Interviewer: A glutamine on one strand of our target, a bacterial GIY-YIG domain-containing protein, meets the CDR3 loop of a nanobody.

The target sequence: MTCFVYVLGSAGKARYLTYVGWTLDVERRLAQHNNGSGARSTRGRNWILLHVEQYATRQEAMSREWHLKRDRAFRKSLVRRATAAANISAPHSGTDC

The starting nanobody: EVQLVESGGGTVQPGGSLRLSCEVSGTVSIYISWGWDRQAPGKQRELVATIFLNGRTNYADSVKGRFAISRDKDKNTVYLEMNNLKPEDTAVYYCDVSVLLPGARRSTYSWGQGTQVTVSS

Backbone model:
């Protein structure tokens, strides 16, 4: 069994948002977020996969998810690559830019 | 391990067109995105275009409306169609990919050796 921790991104009018989750099936979960059956916070937006990690256990995946939700610098670096707005080597943290 | 091989670069006059190709090979667990970066002399490397697993695309503002990124799933190849080329588009263009490799903890970002595009009269 392989557990995945993932980061999604979504461009909006004012802000680029990120979402962190874990799942057993990345493709299925991404489709759910994009068809409105994912999480309440992801409804009404178009989401793309920015990053994925794999772990052997749900416990490891849940722990990593918790830490990654709090690692704004890392998530901001993923956003900069996804938006073609910054150098690959110069990321900034945060999701409210 | 993935390998990326770019082709299609060359010299064209302003207003011209080129199509870049990038063949991606190797075993991949999860694809995240395919894309193109470029680096002009004395400039920082910049993202040009990205296509994501769900088919959505992003472009740098400087190329919107002129460049188009696409994939051929059967050939595992990504393309950059460049139209109405300008001297400021002169750069080395790199194909890039973000993937989770089998056995890897985290997805990784890789790029090829690049192909030169020169726009001059």
């Amino acid at each position: 069994m392989t557990c995945f921790v993932y980061v999604l991104g979504s461009a909006g009018k004012a802000r680029y948002l990120t979402y962190v989750g874990w799942t057993l099936d990345v493709e299925r979960r991404l489709a759910q977020h994009n068809n409105g059956s994912g999480a309440r916070s992801t409804r009404g937006r178009n989401w793309i996969l920015l990053h994925v990690e794999q772990y052997a256990t749900r416990q490891e995946a849940m722990s990593r998810e918790w830490h990654l939700k709090r690692d704004r610098a890392f998530r901001k670096s993923l956003v900069r690559r996804a938006t073609a707005a910054a150098n690959i080597s110069a990321p900034h943290s945060g999701t409210d830019c | 391990e993935v390998q990326l091989v770019e082709s299609g670069g060359g010299t064209v006059q302003p207003g011209g067109s080129l199509r870049l190709s990038c063949e991606v090979s190797g075993t991949v667990s999860i694809y995240i995105s395919w894309g193109w970066d470029r680096q002009a002399p004395g400039k920082q490397r910049e993202l040009v275009a990205t296509i994501f697993l769900n088919g959505r695309t992003n472009y740098a503002d400087s190329v919107k409306g002129r460049f188009a990124i696409s994939r051929d799933k059967d050939k595992n190849t990504v393309y950059l169609e460049m139209n109405n080329l300008k001297p400021e588009d002169t750069a080395v263009y790199y194909c890039d990919v973000s993937v989770l490799l089998p056995g890897a903890r985290r997805s990784t970002y890789s790029w090829g050796q690049g192909t030169q595009v020169t726009v001059s009269s």

What surrounds that glutamine?

Designer: It is target Gln54, on a strand that includes His51, Val52 and Glu53. The binder's CDR1 covers target Phe4, while CDR2 lies against target Ile48. All structures and binding effects here are computed, not measured. Numbering is sequential along each chain, not by an antibody scheme, and every swap is in the binder.

Interviewer: Call the best design so far the parent sequence. Against it, characterise glycine 103 to leucine with arginine 105 to valine.

Designer: Greatly impaired binding is predicted. In CDR3, Gly103 grazes target Gln54, while Arg105 hydrogen-bonds to that residue's backbone and leans on target Tyr55. The design has no reliable pose, so I can only infer that these branched side chains disturb the loop's fit.

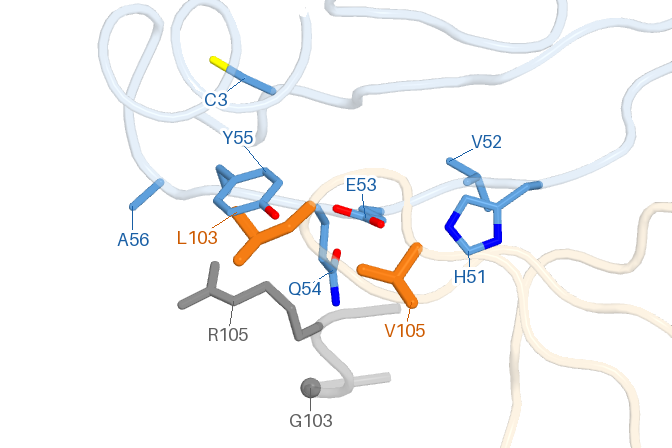
Glycine 103 to leucine and arginine 105 to valine, overlaid on the parent pose near target Gln54 and Tyr55, with old side chains gray, new ones orange and target residues blue. Dashes in these pictures mark polar contacts in a single prediction; some don't hold up in repeat predictions, and the text doesn't count them.

Interviewer: Summarise the consequence of arginine 56 to serine with serine 107 to valine.

Designer: Sharply reduced predicted binding. Arg56 in CDR2 rests against target Ile48. Ser107 in CDR3 hydrogen-bonds to target His51 and Val52. Valine has no hydroxyl to offer, which may matter, but the new contacts are uncertain.

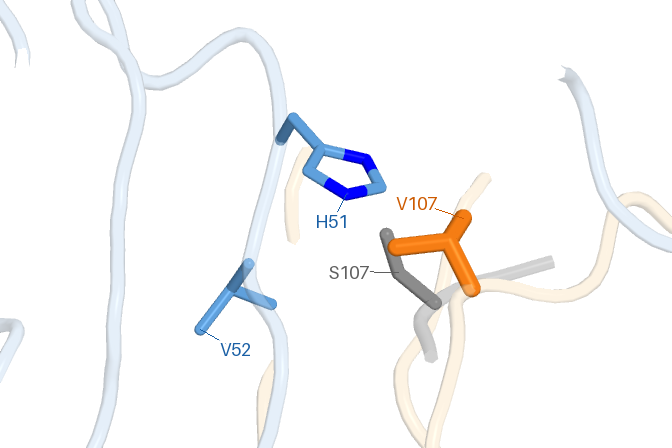
Serine 107 to valine, beside target His51 and Val52.

Interviewer: What's the likely effect of leucine 100 to valine with arginine 105 to lysine?

Designer: A large predicted loss. Leu100 in CDR3 nestles among target Phe4, Val52 and Gln54. Both swaps look conservative, yet no dependable pose emerges. Valine may be too short, or lysine may poorly replace arginine's flat end against target Tyr55.

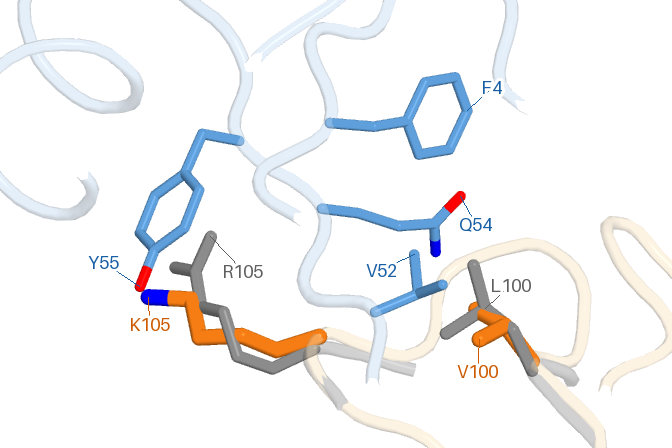
Leucine 100 to valine and arginine 105 to lysine, near target Phe4, Val52 and Tyr55.

Interviewer: True or false: isoleucine 32 to proline with tyrosine 109 to arginine binds less tightly than the parent sequence.

Designer: False; it is predicted to bind more tightly, and both swaps carry forward. Ile32 in CDR1 touches target Leu49 through Val52, whereas proline keeps only Leu49. Arg109 in CDR3 lies against target Arg81 as the tyrosine does, despite their like charges.

Those contacts don't explain the gain, but others might. Framework Asp37 gains a salt bridge to target Arg81, binder Leu53 meets target Glu27, and the backbone of binder Leu101 bonds to target Gln54. Neither swap can take sole credit.

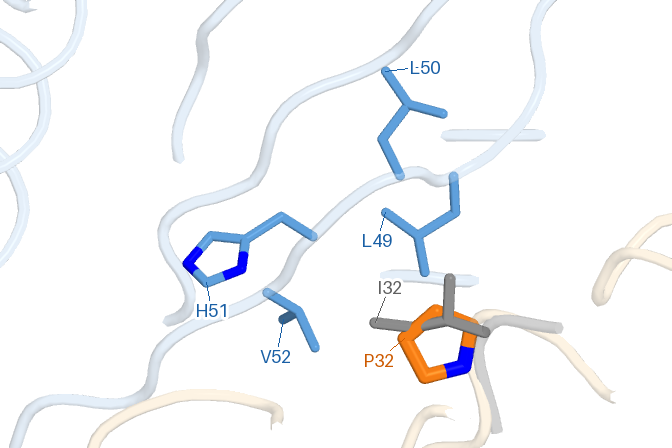
Isoleucine 32 to proline, beside target Leu49 through Val52.

Interviewer: Characterise isoleucine 30 to arginine with asparagine 54 to lysine.

Designer: Severely impaired binding, as modelled. Ile30 in CDR1 covers target Phe4, Val26 and Val52, and Asn54 in CDR2 bonds to the backbone of target Trp47. The design cannot be placed reliably; burying a charge in that greasy patch is a plausible cause.

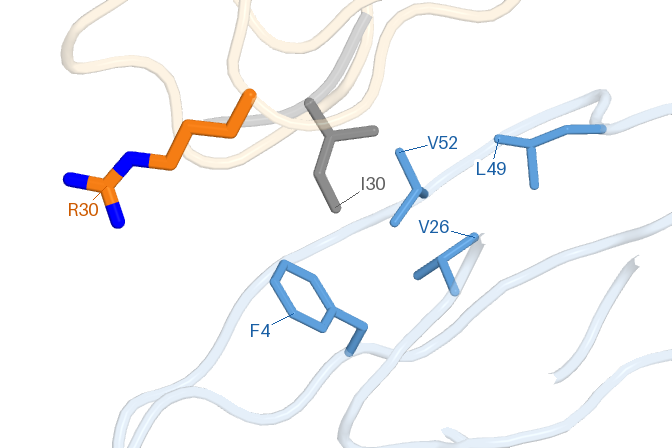
Isoleucine 30 to arginine, near target Phe4, Val26 and Val52.

Interviewer: Summarise serine 29 to leucine with phenylalanine 52 to tyrosine.

Designer: Enhanced predicted binding, and this becomes the parent sequence. Ser29 in CDR1 brushes target Phe4 and Gln54; leucine brushes only Gln54. In CDR2, either aromatic ring rests on target Ile48. Such similar contacts leave the improvement unexplained.

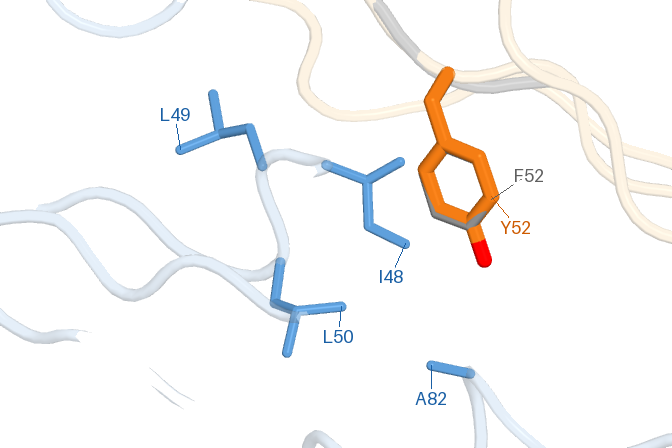
Phenylalanine 52 to tyrosine, near target Ile48 and Ala82.

Interviewer: What's likely with proline 102 to serine and serine 107 to arginine?

Designer: A steep loss in computed binding. The backbone of Pro102 in CDR3 bonds to target Gln54, and binder Ser107 sits close against the target strand. With no trustworthy new pose, I suspect that arginine crowds the strand or that losing proline loosens the loop.

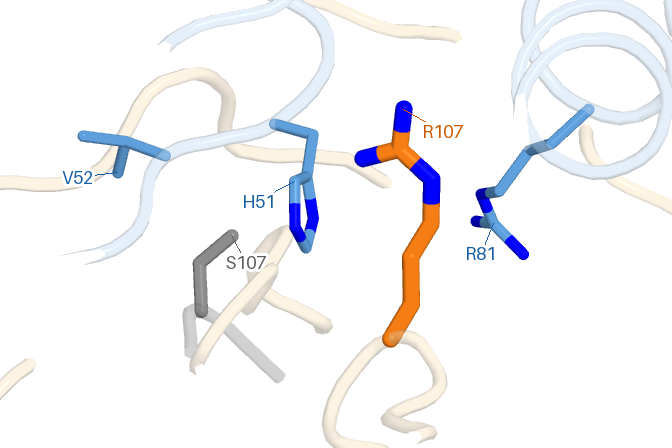
Serine 107 to arginine, overlaid on the parent pose near target His51, Val52 and Arg81.

Interviewer: True or false: leucine 100 to tryptophan with arginine 105 to isoleucine weakens binding.

Designer: True, it is predicted to bind far less tightly. The pose shifts: Trp100 leaves leucine's patch for target His51, Glu53 and Phe74, and Ile105 finds no lasting partner. CDR1 gains contacts, but CDR2 loses some, and binder Asp37 loses its salt bridge. Tryptophan may be too bulky for the original spot.

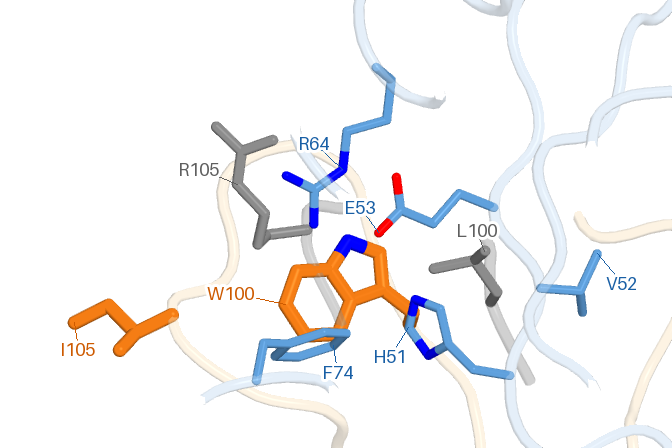
Leucine 100 to tryptophan and arginine 105 to isoleucine, with the parent overlaid on the new pose near target His51, Glu53 and Phe74.

Interviewer: Characterise aspartate 96 to isoleucine with leucine 100 to lysine.

Designer: Heavily impaired predicted binding. Asp96 in CDR3 forms a salt bridge with target Arg81, which isoleucine cannot do, and lysine brings charge to leucine's hydrophobic patch. Either could explain why no convincing pose appears.

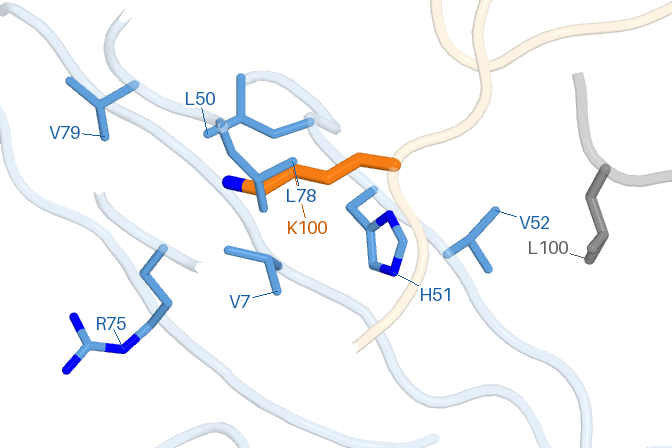
Leucine 100 to lysine, overlaid on the parent pose, with target His51, Val52 and Leu78.

Interviewer: Summarise leucine 29 to glutamine with glycine 103 to arginine.

Designer: Essentially unaltered predicted binding, so the parent sequence stays. Binder Gln29 settles against target Phe4 where leucine skims target Gln54. Binder Arg103, like glycine, hardly reaches that glutamine. Both positions seem peripheral.

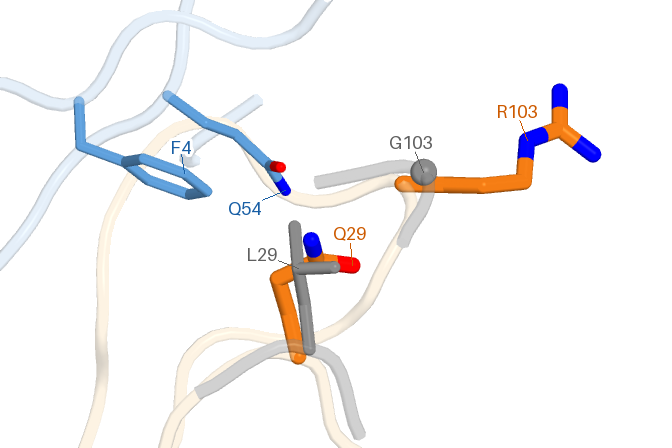
Leucine 29 to glutamine and glycine 103 to arginine, near target Phe4 and Gln54.

Interviewer: What's the likely effect of arginine 56 to leucine with leucine 100 to isoleucine?

Designer: A loss in binding is expected. Leu56 keeps target Ile48 but drops target Asn46, while Ile100 trades target Phe4 for Glu53. Binder Ile30 also leaves target Val52, and binder Pro102 loses its hydrogen bond. Shape may matter at position 100, beyond greasiness, though this design doesn't isolate it.

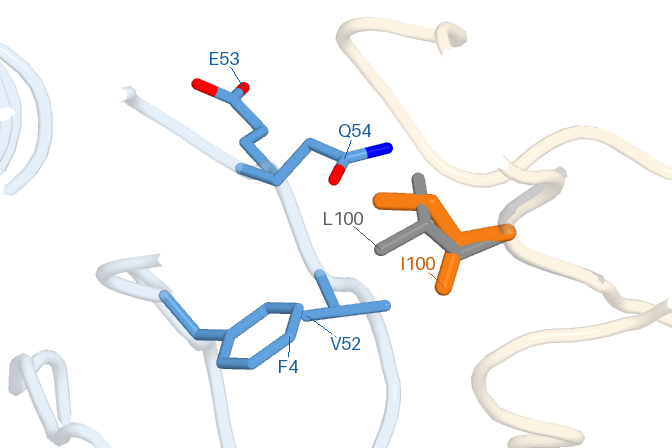
Leucine 100 to isoleucine, among target Phe4, Val52, Glu53 and Gln54.

Interviewer: True or false: asparagine 54 to leucine with arginine 56 to serine binds less tightly.

Designer: False; predicted binding is roughly equal, and neither swap is kept. Leu54 gives up the bond to target Trp47 and lies against target Glu27, Leu30 and Ala31. Ser56 only grazes arginine's partners, target Asn46 and Ile48. New packing may offset those losses. This also hints that serine 107 to valine drives the earlier loss involving Ser56.

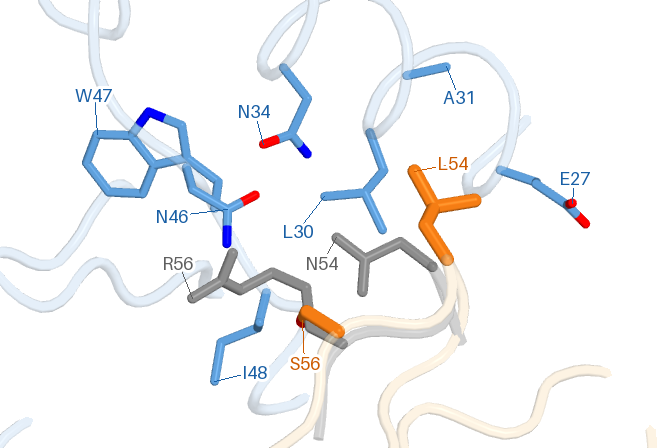
Asparagine 54 to leucine and arginine 56 to serine, near target Leu30, Trp47 and Ile48.

Interviewer: Characterise tyrosine 52 to glutamate with proline 102 to serine.

Designer: Greatly impaired binding is computed. Glutamate replaces the ring on target Ile48 with a charge, probably a poor match, and serine may loosen CDR3 near target Gln54. The new pose is too uncertain to check either idea.

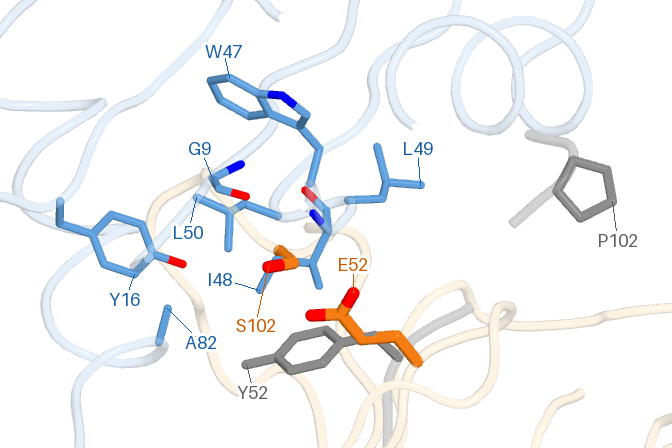
Tyrosine 52 to glutamate and proline 102 to serine, overlaid on the parent pose, with target Trp47, Ile48 and Leu50.

Interviewer: Summarise proline 32 to isoleucine with tyrosine 52 to phenylalanine.

Designer: Reduced predicted binding. Both swaps restore starting residues. Ile32 again spans target Leu49 through Val52 and Phe52 keeps target Ile48, but binder Pro102 loses its bond to target Gln54. Apparently the proline, the tyrosine or both help, and broader local contact needn't mean a better fit.

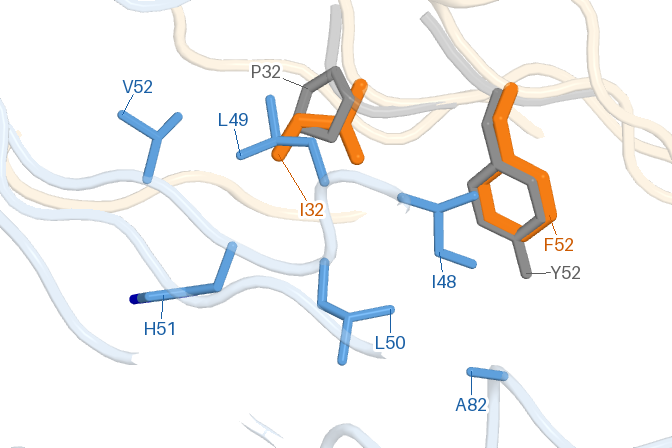
Proline 32 to isoleucine and tyrosine 52 to phenylalanine, along target Ile48 through Val52.

Interviewer: What's likely with arginine 106 to phenylalanine and serine 107 to glycine?

Designer: A large predicted loss. In CDR3, Phe106 still touches target Glu53 but lacks arginine's salt bridge to it and contact with target His51. Gly107 retains only the backbone pairing with target Val52, and binder Pro102 loses its bond. Backbone pairing alone seems insufficient here.

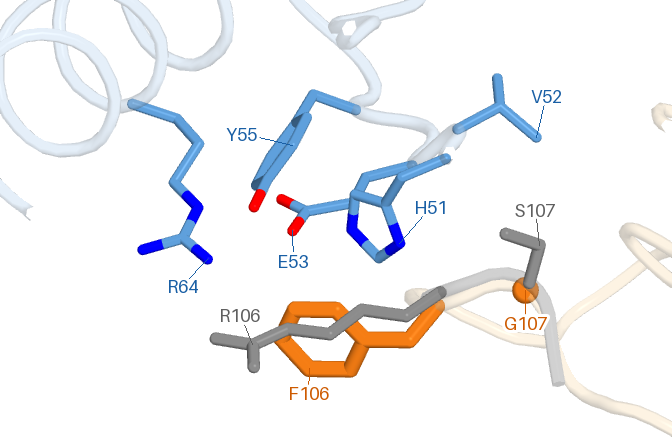
Arginine 106 to phenylalanine and serine 107 to glycine, beside target His51, Val52 and Glu53.

Interviewer: True or false: arginine 105 to glycine with arginine 106 to valine weakens binding.

Designer: True, modelled binding is far weaker. The design removes the side chains that meet target Tyr55 and Glu53, and no credible pose results. Lost packing, lost charge pairing and a floppier loop could all contribute.

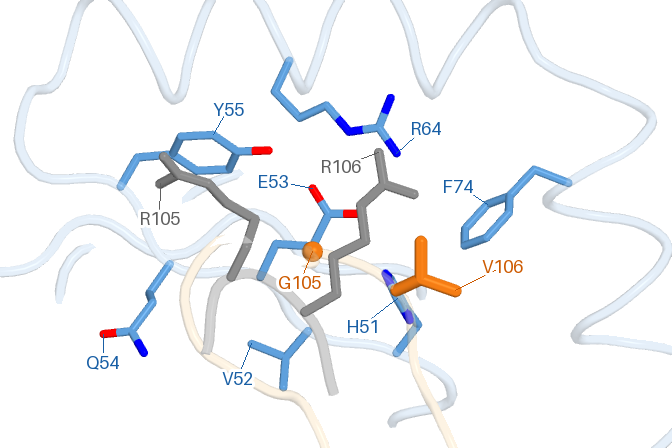
Arginine 105 to glycine and arginine 106 to valine, overlaid on the parent pose near target Glu53, Gln54 and Tyr55.

Interviewer: Which design comes out best overall?

Designer: The one combining serine 29 to leucine, isoleucine 32 to proline, phenylalanine 52 to tyrosine and tyrosine 109 to arginine. It is predicted to bind far better than the start, with a confidently modelled interface.

Its sequence: EVQLVESGGGTVQPGGSLRLSCEVSGTVLIYPSWGWDRQAPGKQRELVATIYLNGRTNYADSVKGRFAISRDKDKNTVYLEMNNLKPEDTAVYYCDVSVLLPGARRSTRSWGQGTQVTVSS

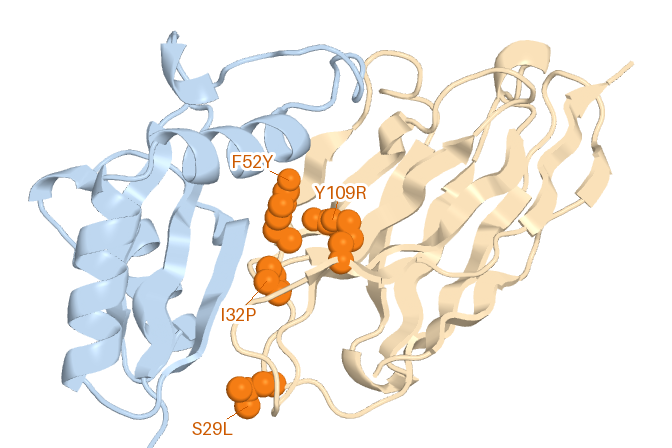
The final complex, with the target pale blue, the binder pale orange and side chains that differ from the start as orange spheres.

Interviewer: What does this target want from a binder?

Designer: The predictions favor a CDR3 whose backbone bonds to target Val52 and Gln54. Along it, they favor Arg105 against target Tyr55, positive Arg106 at target Glu53, and small, polar Ser107 at target His51. Hydrophobic Ile30 and Leu100 on the binder cover target Phe4 and Val52, while its acidic Asp37 and Asp96 pair with target Arg81. Binder Pro32 and aromatic Tyr52 are favored together, beside target Leu49 and Ile48.

Binder positions 29, 54, 56 and 103 tolerate some swaps. Since every swap comes paired, single-position lessons are inferences, but the predictions disfavor charge on the hydrophobic patches, reshaping Leu100, and replacing binder residues 105 to 107.